Side-chain swaps in a nanobody against a four helix bundle protein

The target was a four helix bundle protein from the Patescibacteria group, possibly one domain of a longer chain. Its modelled binding site covered a helical surface, the N-terminus and a loop near the C-terminus.

Target sequence: MQSFKELIVWQRAMELVREVYKASAKLPNTEMYGLTNQMRRCAVSIPSNIAEGRKRGTQRDFTQFLRIADGSAAELETQILLACDLYQVKEFERSKELLSEVQKMLGAIIRTFSLQAASYKLPARKKQHA

Starting nanobody (VHH) sequence: QLQLQESGPGLVKPSETLSLTCTVSGGSVSDRRAYWGWIRQPPGKGLEWIGHIQFNGSALYEPSLENRVTISVDTSKNQFSLKLSSVTAADTAVYYCARVAFDKEDDFRGQGTLVTVSS

The two are predicted to dock like this:
């Protein structure tokens, strides 16, 4: 049984948290208990929910926690865009890259668990003769 | 173009190990931006996810199968494989290998191979 720590999505989410803490430190101190606090809570929620979902032991529960993590990612994305718009800080570029990667990884896992097999492409047929 | 082809025995005796290989062409199992997986469809039932593996060997399995299943990658042959131990009639299904890309427009599966568990 593999630990959640071996999941690449969890590792990238942990890296995202570190980058959000570094970048949000550039926001004004008046945001310490406002936008900065909200961003850091959303960022931490992402790897926390991945880890909790992995520990629950059912695919249904894991999917539910991954959807919560995905929701936190969307909330964080909004907060990063807001911070950049309000304060013209440039320090969130790495955070944006990591967040996008995490969102794509979460989407792929959730698609797999949702059994969207009808969307899978089949290999092209090389010859056809009726 | 990406092609996935399942291979392996179509008949497996109860209590033995089901073993399948997926040969990948037109792409690489070392692709860092994909999950390489196995799904199955028992007769008259819906699709069931078995598990998937990433390029670095990190695997995730359906919890009800976790203690019977192993997925492996062989980069030298550009293949990945499924082993399911202690099979019963409930494991009779069409088995598909698949690639689930981070970009959803690039999800592929093989043609499927029927595996029957029978005495």
């Amino acid at each position: 049984m593999q630990s959640f720590k071996e999941l690449i999505v969890w590792q990238r989410a942990m890296e995202l948290v570190r980058e959000v803490y570094k970048a949000s430190a550039k926001l004004p101190n008046t945001e310490m208990y406002g936008l900065t606090n909200q961003m850091r809570r959303c960022a931490v929620s992402i790897p926390s929910n991945i880890a909790e979902g992995r520990k629950r032991g059912t695919q249904r529960d894991f999917t539910q926690f991954l959807r919560i993590a995905d929701g936190s990612a969307a909330e964080l994305e909004t907060q990063i865009l807001l911070a950049c718009d309000l304060y013209q800080v440039k320090e969130f570029e790495r955070s944006k890259e990591l967040l996008s990667e995490v969102q794509k990884m979460l989407g792929a896992i959730i698609r797999t668990f949702s059994l969207q097999a009808a969307s899978y492409k089949l290999p092209a047929r090389k010859k056809q003769h009726a | 173009q990406l092609q996935l082809q399942e291979s392996g025995p179509g008949l497996v005796k109860p209590s033995e190990t089901l073993s399948l290989t997926c040969t990948v062409s037109g792409g690489s199992v070392s692709d860092r931006r994909a999950y390489w997986g196995w799904i199955r469809q028992p007769p008259g039932k819906g699709l069931e996810w078995i598990g998937h593996i990433q390029f670095n060997g990190s695997a995730l399995y359906e919890p009800s199968l976790e203690n019977r299943v192993t997925i492996s990658v062989d980069t030298s042959k550009n293949q990945f494989s499924l082993k399911l131990s202690s099979v019963t009639a409930a494991d009779t299904a069409v088995y598909y290998c698949a690639r689930v890309a981070f970009d959803k427009e690039d999800d592929f599966r093989g043609q499927g191979t029927l595996v029957t568990v029978s005495s």

Residues are numbered sequentially along each chain, without an antibody numbering scheme. Every structure, and every gain, loss or lack of change, was estimated by computation rather than measured. Each candidate was built on the best design so far, called the baseline, and compared with it.

The first candidate combined F102Y and F108Y in CDR3, where Phe102 lay against target Met105 and Phe108 against target Lys121. The pair was predicted to be advantageous and entered the baseline. Tyr102 kept its contact, reached target Lys104 and hydrogen-bonded to target Glu101, while Tyr108 moved onto target Pro123. The new hydrogen bond plausibly helped, although this comparison could not separate the swaps.

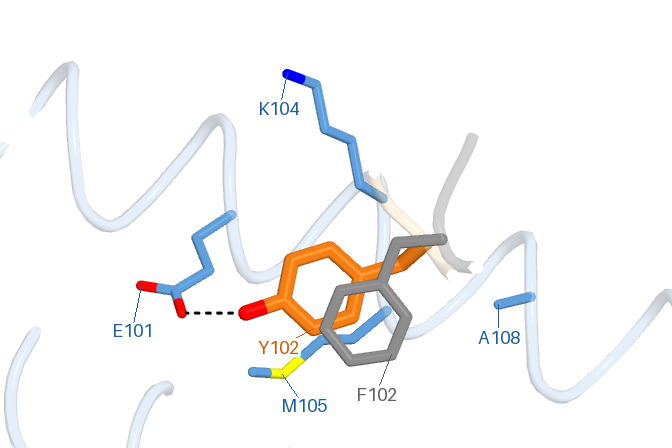
F102Y is shown with the old side chain gray, the new one orange, and target Glu101, Lys104, Met105 and Ala108 blue. The close-ups each come from a single predicted structure, whose polar contacts are dashed; only those that persist from model to model count as bonds in the text.

In CDR2, Q54Y replaced a glutamine resting on target Ile8. The swap was predicted to be severely damaging. Tyr54 still touched Ile8, but binder Phe55 and Asn56 no longer did, suggesting that the bulky ring displaced its neighbours.

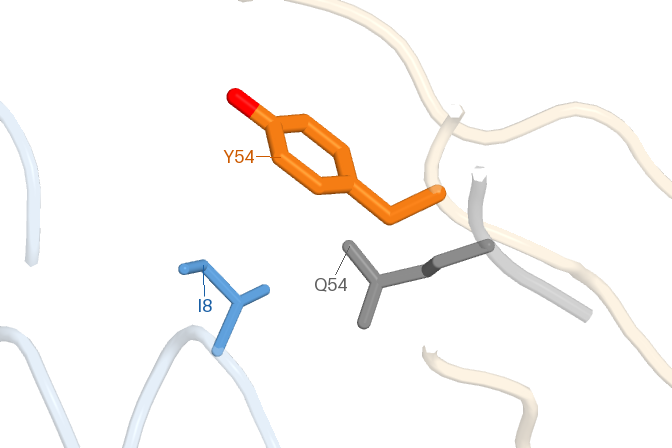
Q54Y is shown beside target Ile8.

V100L lengthened a CDR3 valine lying against target Ala108 and Tyr120. The prediction was strongly damaging, and the complex could not be modelled reliably. Leucine may have been too long for the available space.

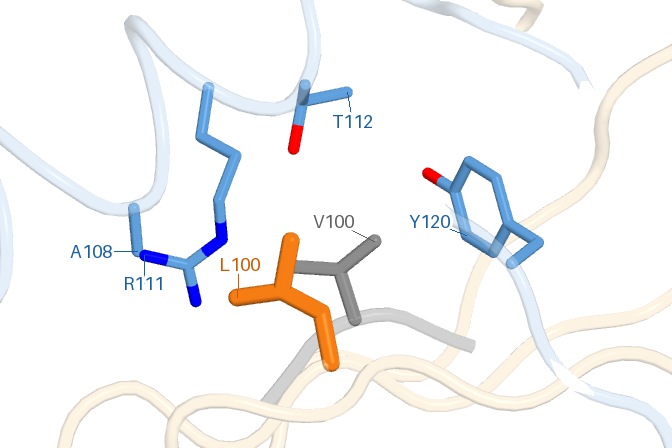
V100L is shown with target Ala108, Arg111, Thr112 and Tyr120.

Next, Q54Y was paired with D106P, changing the glutamine on target Ile8 and a CDR3 aspartate that grazed target Lys121. Together they were predicted to be highly damaging. No dependable binding arrangement emerged. Since Q54Y had been very costly alone, the effect of the proline remained unknown.

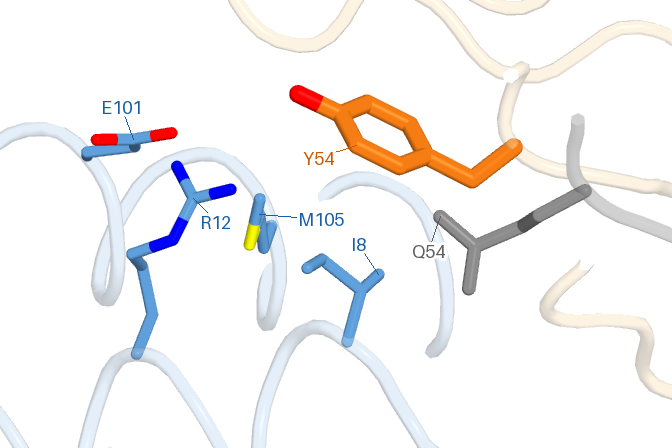
Q54Y is shown with target Ile8, Arg12, Glu101 and Met105.

Y35F removed the hydroxyl from a CDR1 tyrosine that contacted target Ala108 and Ile109. It was predicted to be tolerated, with essentially no change, and the baseline kept tyrosine. Phe35 made the same contacts, so the ring appeared to matter more than the hydroxyl on this nonpolar patch.

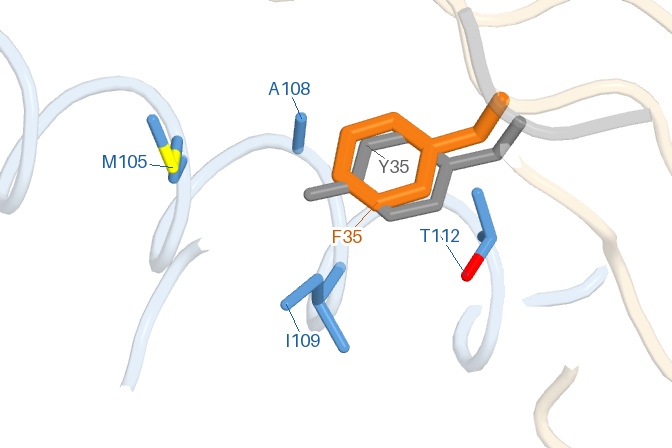
Y35F is shown with target Met105, Ala108, Ile109 and Thr112.

Another candidate joined Q54Y to Y108L, at residues touching target Ile8 and Pro123, respectively. This combination was predicted to be damaging. Leu108 settled against target Lys121, and binder Phe55 and Asn56 again lost target Ile8, consistent with crowding by Tyr54. The contacts did not clearly explain why the penalty was smaller than for Q54Y alone.

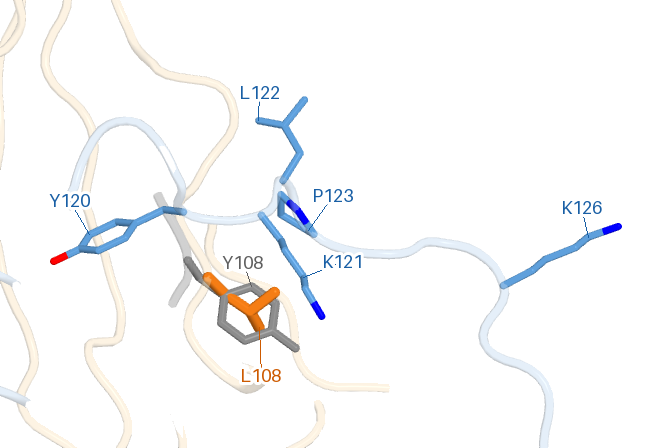
Y108L is shown near target Tyr120, Lys121 and Pro123.

S58V replaced a CDR2 serine that hydrogen-bonded to the backbone of target Glu6. The predicted effect was neutral, and serine stayed. Valine could not form that bond but rested against Glu6, suggesting that the bond was dispensable or that packing compensated for it.

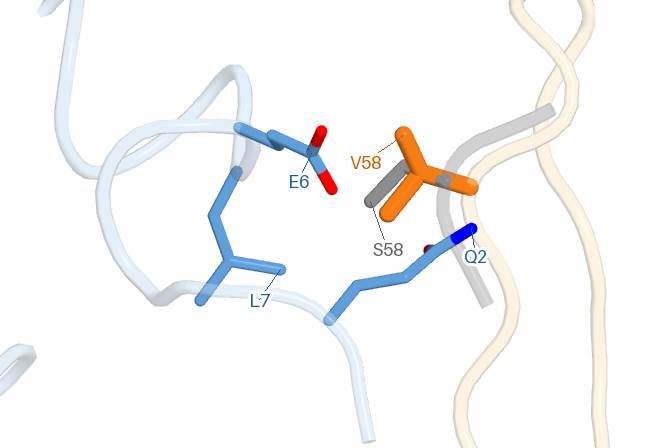
S58V is shown with target Gln2, Glu6 and Leu7.

D107G and Y108H altered adjacent CDR3 residues. Asp107 had formed a salt bridge with target Arg111, leaned on target Tyr120 and shared a backbone hydrogen bond with target Lys121, while Tyr108 touched target Pro123. The swaps were predicted to be severely damaging. Gly107 retained only the backbone bond, and His108 merely brushed target Tyr120. Loss of the charge pair and added flexibility were likely causes, though neither swap was tested alone.

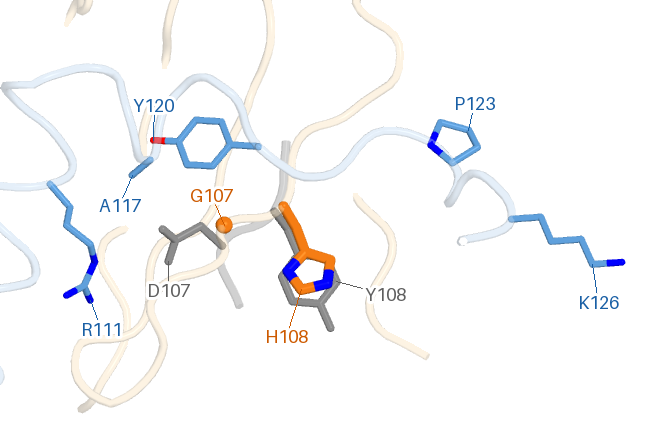
D107G and Y108H are shown near target Arg111, Tyr120 and Pro123.

Y102V with D107E changed the tyrosine bonded to target Glu101 and the aspartate paired with target Arg111. A damaging effect was predicted. Glu107 preserved the aspartate's interactions, whereas Val102 kept target Lys104 and Met105 but lost Glu101. The short, nonpolar valine offered the simpler explanation, but the longer acid might also have carried a cost.

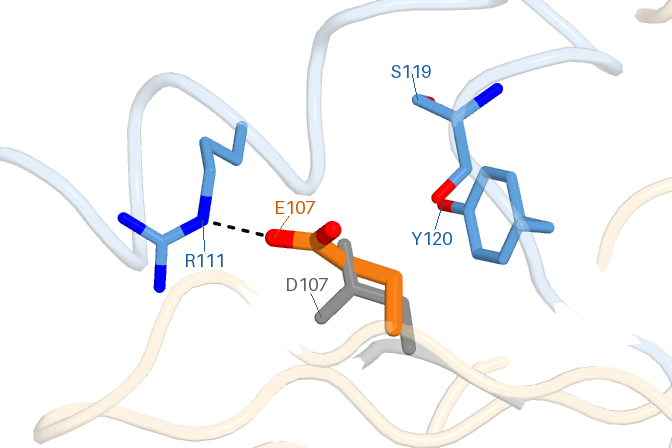
D107E is shown with target Arg111, Ser119 and Tyr120.

Y35F, L60T and Y108H were then made together. Tyr35 had contacted target Ala108 and Ile109, Leu60 in CDR2 had nestled against target Arg54, Phe62 and Phe113, and Tyr108 had met target Pro123. The candidate was predicted to be damaging. The nanobody shifted, with Phe35 holding its contacts, Thr60 making only glancing ones and His108 finding no steady partner. Hydrogen bonds from binder Tyr102 and Asp107 also disappeared. Threonine was perhaps too small and polar for the target's aromatic patch, although His108 could have contributed.

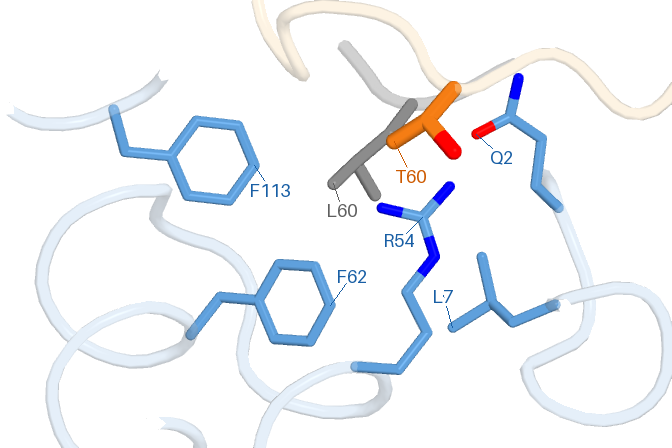
L60T is shown near target Leu7, Arg54, Phe62 and Phe113.

A related candidate carried Y35F, D106F and Y108H, changing the same two tyrosines and the aspartate at the edge of target Lys121. It too was predicted to be damaging. Phe35 added target Thr112 and Phe106 lay against target Lys121, but His108 only skimmed the target's loop. All candidates containing Y108H had fallen behind, which cast suspicion on histidine without isolating it.

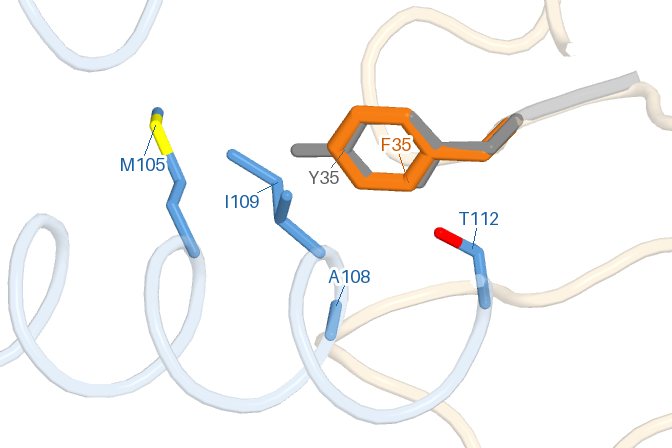
Y35F is shown beside target Met105, Ala108, Ile109 and Thr112.

Y35W enlarged the CDR1 ring on target Ala108 and Ile109, and was predicted to be damaging. Trp35 retained only Ile109, and binder Tyr102 lost its hydrogen bond to target Glu101. Given that phenylalanine had been tolerated, the site seemed to accommodate a single ring better than a fused pair.

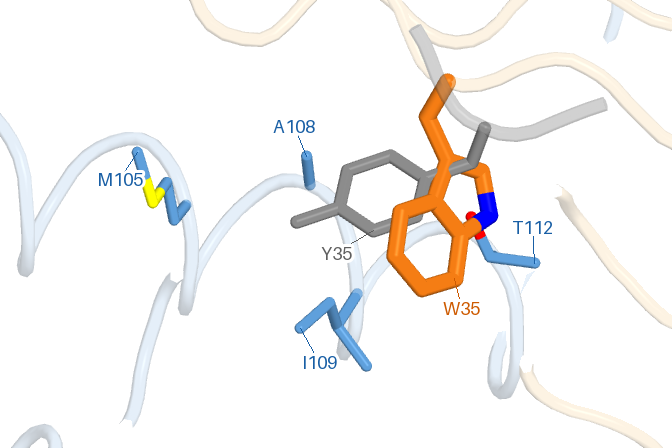
Y35W is shown with target Met105, Ala108, Ile109 and Thr112.

A59Y replaced a CDR2 alanine that, in the baseline, made only faint contact with target Arg54. Predicted to be advantageous, it was carried forward. Tyr59 lay against target Gln2 and made a backbone hydrogen bond to it, while binder Leu60 exchanged target Phe113 for Leu7. The larger side chain probably engaged surface at the target's N-terminus that alanine could not cover.

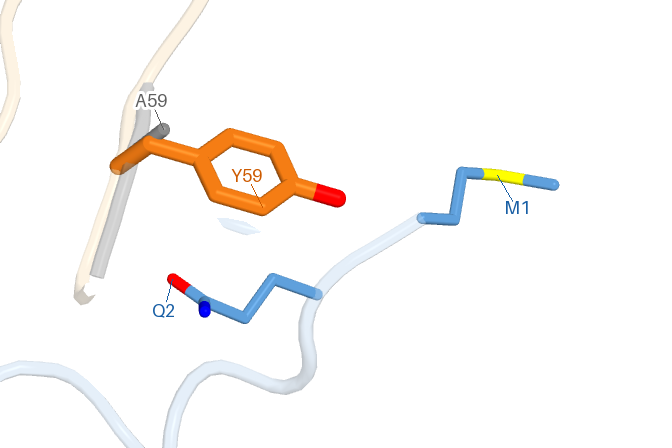
A59Y is shown with target Met1 and Gln2.

On this baseline, V100Y put a ring in place of the valine touching target Ala108 and Tyr120. The calculation predicted a damaging effect. Tyr100 left both partners for target Thr112, and binder Tyr35 and Trp49 lost contacts of their own. As with leucine, the likely problem was too much bulk in a confined space.

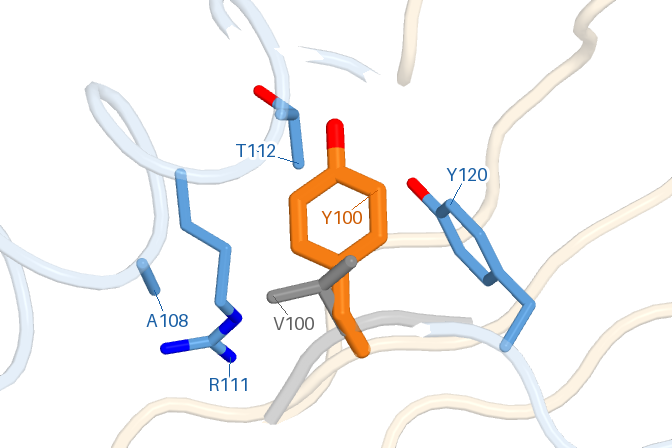
V100Y is shown with target Ala108, Arg111, Thr112 and Tyr120.

Y102F removed the hydroxyl from the tyrosine contacting target Glu101, Lys104 and Met105. This reversal was predicted to be damaging. Phe102 still touched those residues but could not hydrogen-bond to Glu101. Because the swap came alone, it supported the inference that the hydroxyl had contributed to the first candidate's gain.

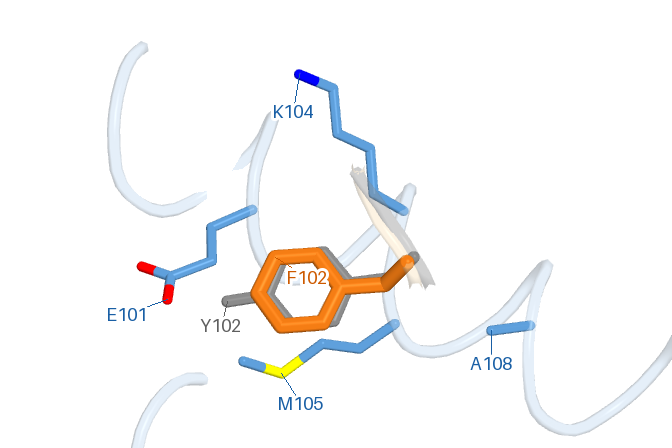
Y102F is shown with target Glu101, Lys104, Met105 and Ala108.

A101N changed a CDR3 alanine that made a backbone hydrogen bond to target Arg111. The swap was predicted to be advantageous and joined the baseline. Asn101 only grazed Arg111. In the binder's framework, Ile39 gained target Tyr120 while Leu47 and Trp49 lost contacts. These changes gave no clear reason for the improvement.

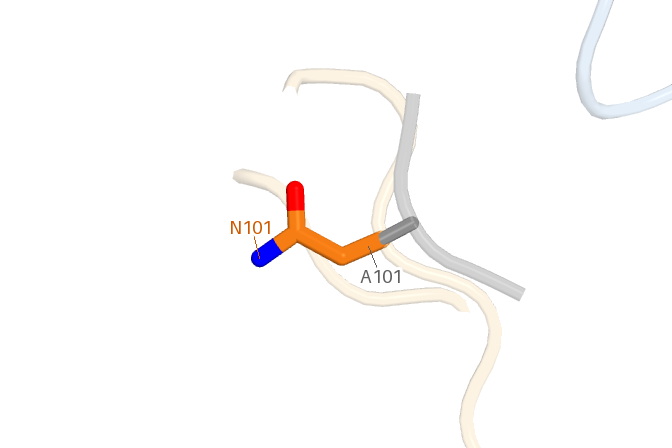
A101N is shown with no target residue near enough to be drawn.

D103R, E105A and D107E altered three acidic CDR3 residues. Asp103 had formed a salt bridge with target Lys104, Glu105 had lightly touched target Arg111, and Asp107 had paired with that arginine and rested on target Tyr120. The set was predicted to be severely damaging, and no trustworthy model of the complex resulted. Placing arginine near the target's lysine and removing negative charge beside a basic surface were plausible causes, but the individual effects were unresolved.

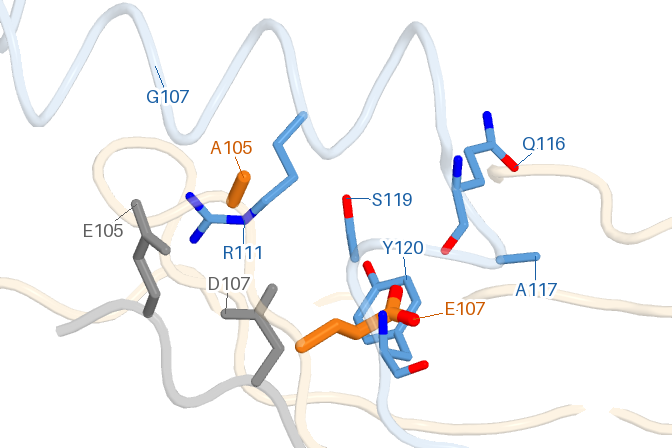
D107E and E105A are overlaid on the earlier design's pose, near target Arg111, Gln116, Ser119 and Tyr120.

F55Y, L60I and K104S spanned CDR2 and CDR3. Phe55 had rested on target Ile8 and Leu60 on target Leu7, Arg54 and Phe62, while binder Lys104 had scarcely reached target Arg111. The combination was predicted to be advantageous and became the baseline. Tyr55 kept its contact, Ile60 met target Leu7, Phe62 and Phe113, and Ser104 made a backbone hydrogen bond to target Arg111. Binder Tyr59 gained another to target Arg54. Better nonpolar packing and less positive charge near Arg111 could both have helped, so no single swap could take the credit.

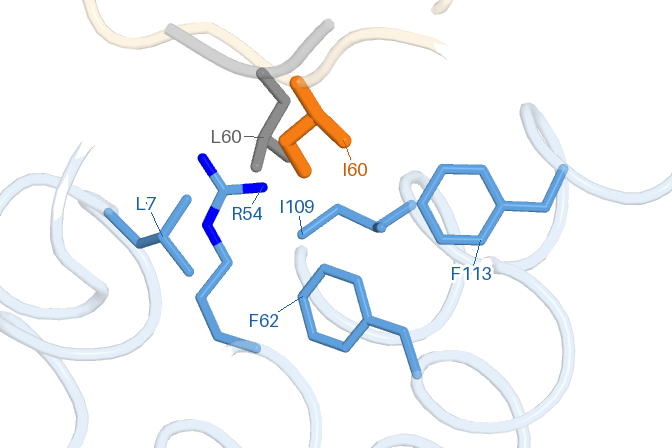
L60I is shown near target Leu7, Arg54, Phe62 and Phe113.

This candidate was the best overall, and was predicted to be far better than the starting nanobody. It carried F55Y, A59Y, L60I, A101N, F102Y, K104S and F108Y.

Final sequence: QLQLQESGPGLVKPSETLSLTCTVSGGSVSDRRAYWGWIRQPPGKGLEWIGHIQYNGSYIYEPSLENRVTISVDTSKNQFSLKLSSVTAADTAVYYCARVNYDSEDDYRGQGTLVTVSS

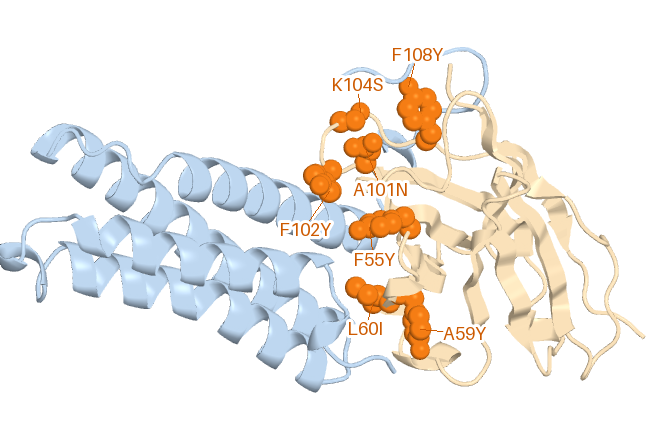
The final complex is shown with the target pale blue, the binder pale orange, and side chains that differ from the start as orange spheres.

Taken together, the predictions favored closely fitted nonpolar groups around target Ala108 and Ile109, with a compact valine at binder position 100 and a single aromatic ring at 35. In CDR2 they favored glutamine over tyrosine at 54, tyrosine at 59 against target Gln2, and a branched hydrophobic residue at 60 against target Phe62. Position 58 accepted serine or valine. Binder Trp49 and Arg109 supplied framework contacts but were never varied.

In CDR3, the predictions favored tyrosine at 102 to hydrogen-bond with target Glu101, and asparagine at 101 for reasons that remained unclear. Less directly, combined swaps supported aspartates at 103 and 107, facing target Lys104 and Arg111, and tyrosine at 108 along the target's C-terminal loop. The clearest thing to avoid was extra bulk at binder positions 35, 54 and 100. On the weaker evidence of combinations, the predictions also disfavored a small polar residue at 60, histidine at 108, and the loss of acidic side chains opposite the target's basic residues.